Scientist: The target is a Colicin D immunity protein domain-containing protein from an unclassified Bradyrhizobium.

Target sequence: MNPIDEIRGLLTKILREPSSRKETVKEFERYYGGIGTIARRSIGGDVLDILDDLVYDLAFYVPDPATRAQDPSYYGDERLVKEVDVALRLLSQAGIVVPLGQR

Starting nanobody, numbered sequentially: QVQLQESGGGLVQAGGSLRLSCAASGTIFIILAMGWYRQAPGKEREFVATIGSRGKTNYADSVKGRFTISRDNAKNTVYLQMNSLKPEDTAVYYCAVAAFGGEFRIYWGQGTQVTVSS

Colleague: All structures and binding changes here come from a model's predictions for each variant, not from measurements.

Scientist: Is L32Y/I106L in the binder harmful or helpful?

Colleague: Neither, the model suggests, so the baseline stays. In CDR1, tyrosine keeps leucine's contact with target Y32, reaches target D52 and V55, and hydrogen-bonds to the target's G33 backbone. In CDR3, L106 retains target A59 and F60 but loses Y56. Gains and losses may cancel.

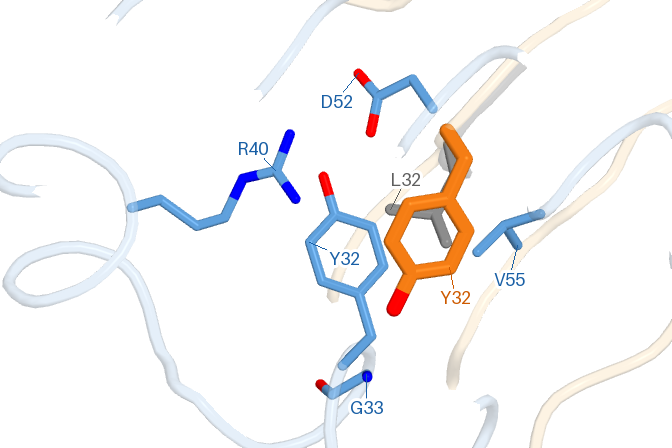
L32Y near target Y32, G33, R40, D52 and V55, with the old side chain gray, the new one orange and the target blue. Dashes in these pictures mark polar contacts in a single prediction; the text counts only contacts that most of the models share.

Scientist: Claim: L32Y/A33G/M34V/I106L binds better than the baseline. Agree or disagree?

Colleague: Agree, it's predicted to bind better, and becomes the baseline. The difference from the previous step is A33G/M34V in CDR1. Glycine gives up most of alanine's contact with target Y56, and position 34 remains peripheral. However, the binder's G35 backbone and framework Y37 now hydrogen-bond to Y56, so the smaller residues may let that ring settle in.

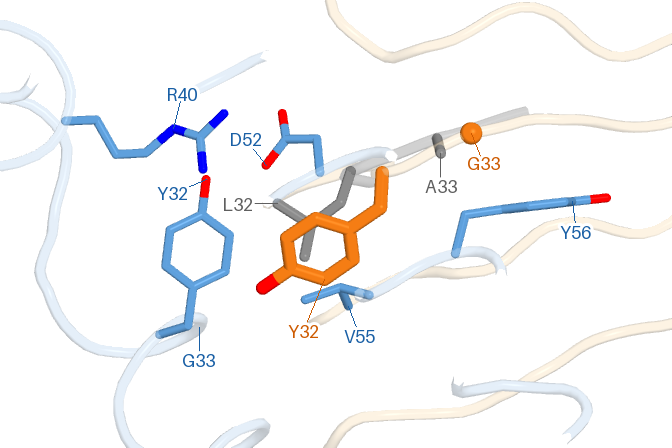
L32Y and A33G near target Y32, G33, R40, D52, V55 and Y56.

Scientist: Does F29Y weaken or strengthen the association?

Colleague: Neither, by prediction, and it isn't kept. This CDR1 position makes no consistent target contact with either ring.

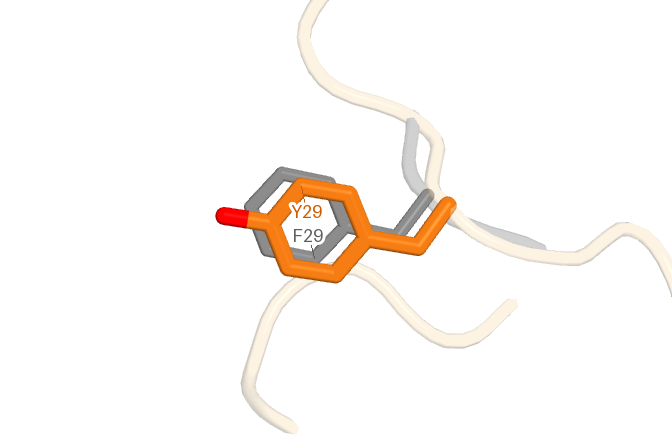
F29Y, with no target residue close enough to draw.

Scientist: Is G33R/F100L harmful or helpful?

Colleague: Harmful, according to the model, so it's dropped. Binder R33 gains a salt bridge to target D53 and lies against Y56. In CDR3, F100 covered target G33 and G34, whereas leucine reaches only G33. Glycines leave a flat helix surface that may suit a ring, but arginine could also be crowding Y56.

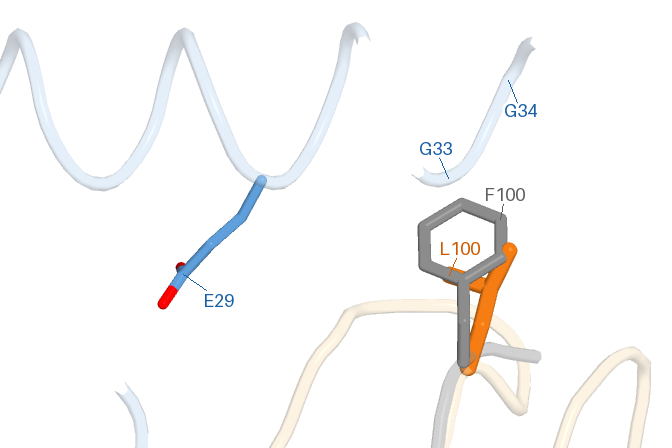
F100L near target E29, G33 and G34.

Scientist: Claim: R54G/F104I improves binding. Agree or disagree?

Colleague: Agree, binding is expected to improve, and both carry forward. In CDR2, glycine surrenders arginine's salt bridge to target D49 and its contacts with G45 and L48, so those look dispensable. In CDR3, I104 keeps target E29 and V55 and trades A59 for G33. Isoleucine may fit better, or glycine may relax its loop; this step can't separate them.

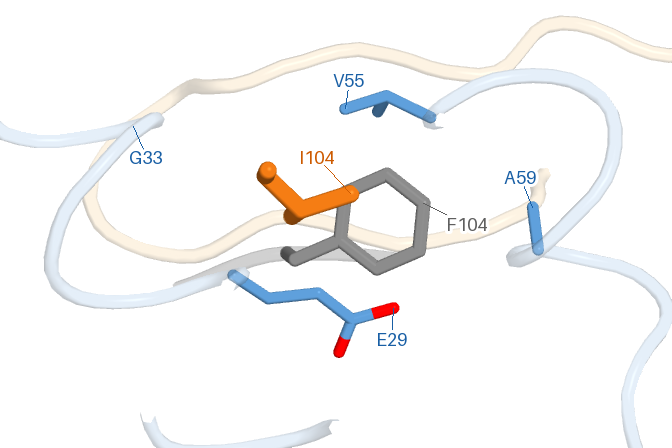
F104I near target E29, G33, V55 and A59.

Scientist: Does I104H weaken or strengthen the association?

Colleague: It weakens it greatly in the prediction, and isoleucine stays. Histidine holds none of the contacts with target E29, G33 and V55, and binder Y32 and S53 lose their packing against target D52. Since phenylalanine was accommodated here, polarity seems a likelier problem than size.

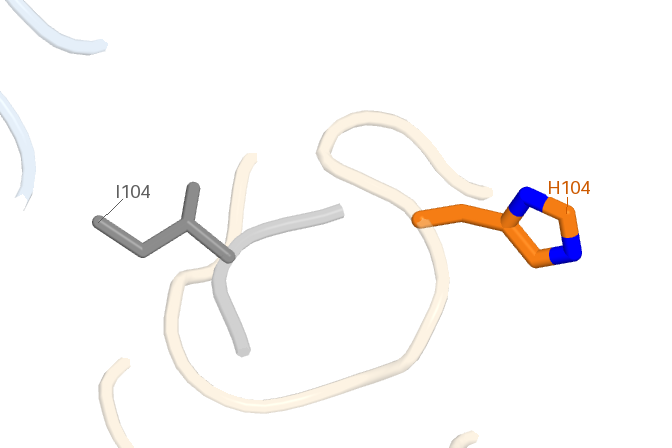
I104H, with the old binder laid onto the new pose and no target residue close enough to draw.

Scientist: On the present baseline, is F29Y harmful or helpful?

Colleague: Neither, the model again suggests. The added hydroxyl still finds no steady partner on the target, and F29 remains.

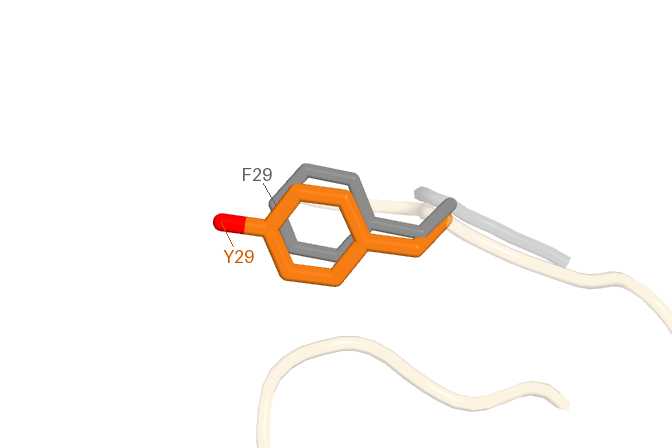
F29Y, with no target residue within drawing range.

Scientist: Claim: Y32N makes a better binder. Agree or disagree?

Colleague: Disagree; predicted binding is far worse, so tyrosine stays. Its ring spanned target Y32, D52 and V55, and with asparagine the model can't place the binder reliably. Leucine was workable, which suggests a need for nonpolar bulk that a short amide lacks.

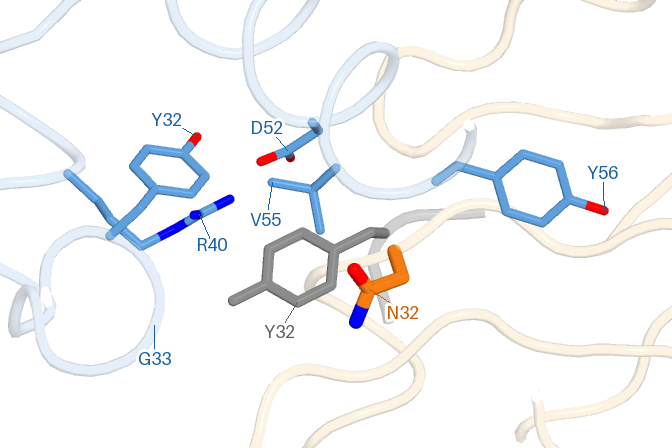
Y32N laid onto the earlier design's pose, near target Y32, G33, R40, D52, V55 and Y56.

Scientist: Does V34M/A98L weaken or strengthen the association?

Colleague: It weakens it sharply in the model, and is rejected. Position 34 only grazes target Y56 either way. In CDR3, L98 adds target V55 to alanine's contact with Y56. The binder's A96 backbone gains a hydrogen bond to Y56, but G35 and Y37 lose theirs. Leucine may be displacing that ring, though methionine could contribute.

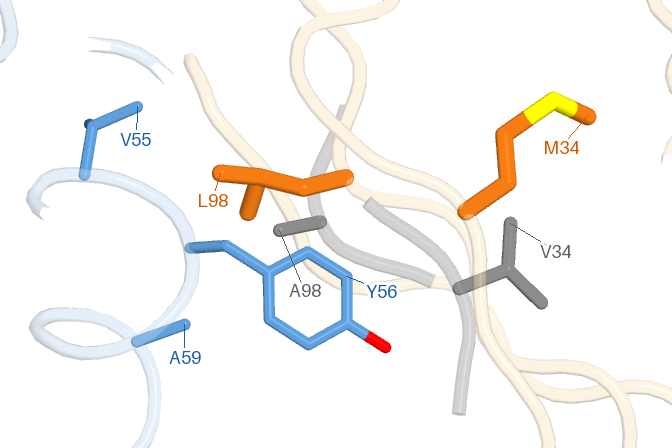
A98L and V34M near target V55, Y56 and A59.

Scientist: Is I30Y/G52R harmful or helpful?

Colleague: Helpful, by prediction, giving a new baseline. In CDR1, isoleucine merely rested against target R40, while tyrosine contacts and hydrogen-bonds to both R40 and D52. In CDR2, glycine hardly reached target D53, while arginine forms salt bridges with D53 and D57 and lies along Y56. Both plausibly suit this charged surface, even though binder Y37 loses its hydrogen bond to Y56.

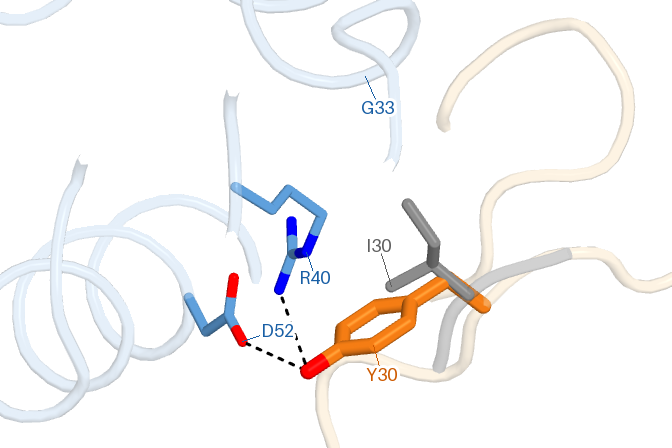
I30Y near target G33, R40 and D52.

Scientist: Claim: G33P binds better than the baseline. Agree or disagree?

Colleague: Disagree; it's expected to bind far worse, and glycine stays. Binder G33 just brushed target Y56, and proline yields no reliable binding arrangement. Its rigid ring may distort CDR1 or intrude where glycine and alanine fit.

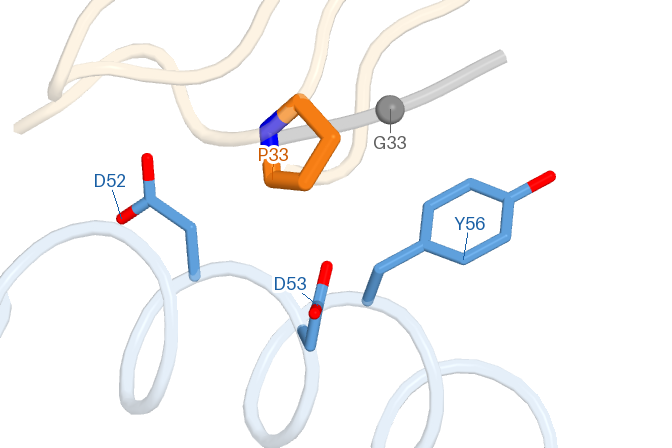
G33P near target D52, D53 and Y56.

Scientist: Does A98V weaken or strengthen the association?

Colleague: It strengthens the predicted association, and joins the baseline. Valine keeps alanine's contact with target Y56 and adds A59, although binder Y32 loses its packing against Y56 and R52 its packing against D53. A compact branched side chain probably fills a small gap that leucine may overfill.

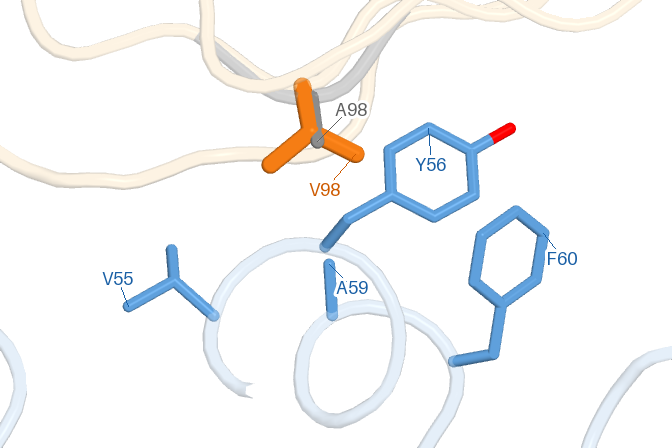
A98V near target V55, Y56, A59 and F60.

Scientist: Is T50D harmful or helpful?

Colleague: Neither, as modelled, so threonine stays. At this CDR2 position, aspartate sits more fully against target Y56, but gains no hydrogen bond or salt bridge.

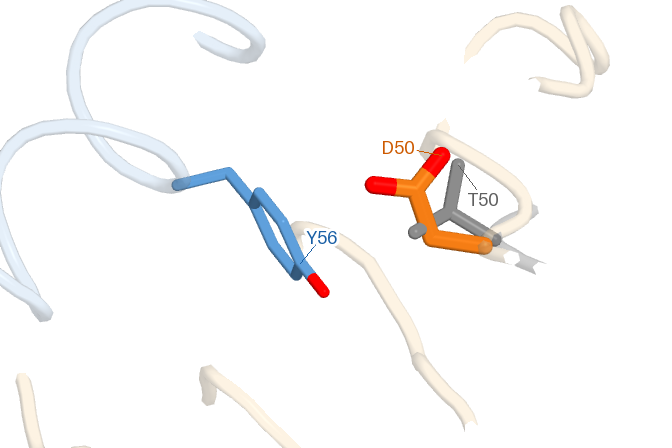
T50D near target Y56.

Scientist: Claim: R52T/V98L improves binding. Agree or disagree?

Colleague: Disagree; the prediction is far worse, and neither is kept. The binder shifts, leaving both positions without stable contacts. The salt bridges to target D53 and D57 disappear, as does valine's fit against Y56 and A59, and framework W108 loses its hydrogen bond to target Y74. Lost charge, excess bulk or both could be responsible.

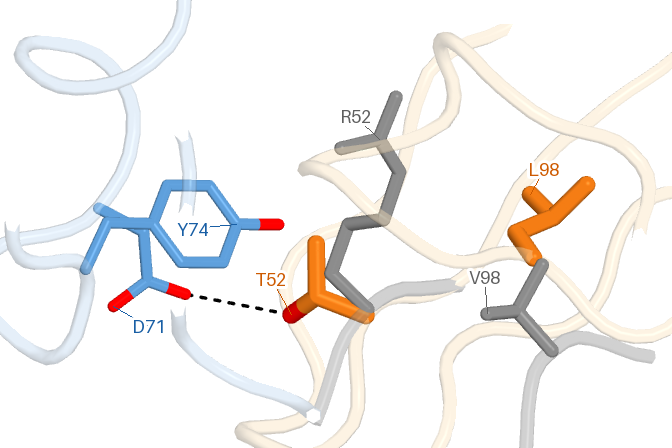
R52T and V98L, with the old binder laid onto the new pose, shown with target D71 and Y74.

Scientist: Does V98W weaken or strengthen the association?

Colleague: It weakens it severely in the model, so valine stays. No trustworthy complex emerges. Tryptophan is probably much too large for the space beside target Y56 and A59.

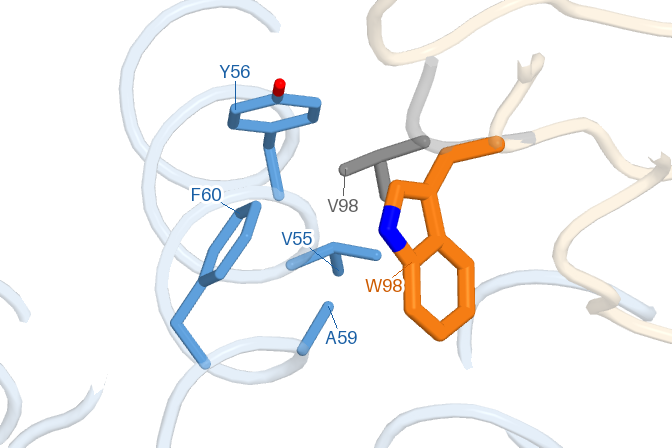
V98W near target V55, Y56, A59 and F60.

Scientist: Is V98W/I104D harmful or helpful?

Colleague: Very harmful, by prediction, and it's discarded. The binder again has no dependable placement. Aspartate would put a negative charge where isoleucine met target E29, G33 and V55, which looks unfavorable. But tryptophan alone was already disruptive, so aspartate's share is unknown.

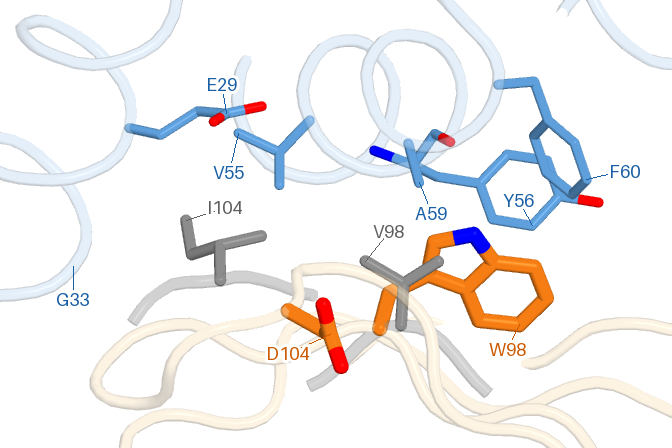
V98W and I104D near target E29, G33, V55, Y56, A59 and F60.

Scientist: Claim: V34Q makes a better binder. Agree or disagree?

Colleague: Disagree; predicted binding is about equal, and valine remains. Both residues only skim target Y56. The binder's G35 backbone loses its hydrogen bond to Y56, so that bond seems inessential here.

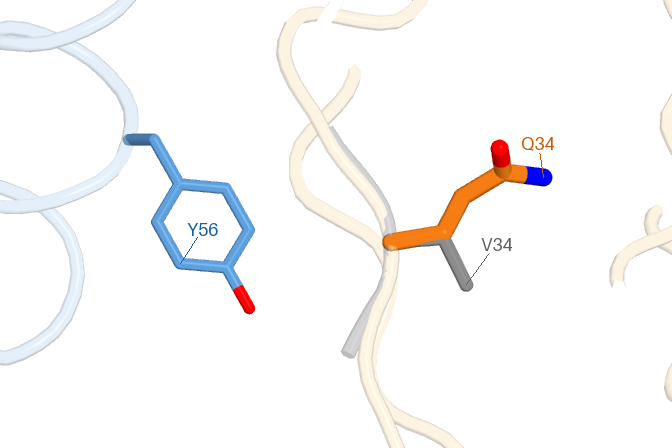
V34Q near target Y56.

Scientist: Which design is best overall?

Colleague: The baseline reached with A98V, which carries I30Y/L32Y/A33G/M34V/G52R/R54G/A98V/F104I/I106L. It's predicted to bind far better than the start, with a confidently modelled interface.

Final sequence: QVQLQESGGGLVQAGGSLRLSCAASGTIFYIYGVGWYRQAPGKEREFVATIRSGGKTNYADSVKGRFTISRDNAKNTVYLQMNSLKPEDTAVYYCAVVAFGGEIRLYWGQGTQVTVSS

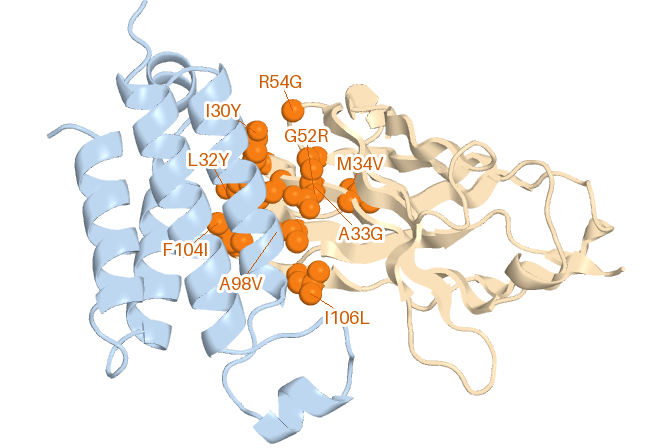
The whole final complex, with the target pale blue, the binder pale orange and side chains that differ from the start as orange spheres.

Scientist: What does this target want from a binder?

Colleague: The predictions favor a close nonpolar fit around the target's helical V55, Y56, A59 and F60. That means compact valine at binder position 98, a hydrophobic residue such as isoleucine at 104, nonpolar bulk such as tyrosine at 32, and little or no side chain at 33. Binder F100 covers target G33, while L106 and framework Y37 and W108 meet F60.

Alongside that patch, they favor binder Y30 hydrogen-bonding to target R40 and D52, and binder R52 pairing with target D53 and D57, though those two were only introduced together. Binder S53 also bonds to target D52, and framework R45 pairs with target D71.

Binder positions 29, 34 and 50 offer little in the replacements tried alone. The predictions argue against side chains larger than valine at 98, polar ones at 104, a short polar one at 32, and proline at 33.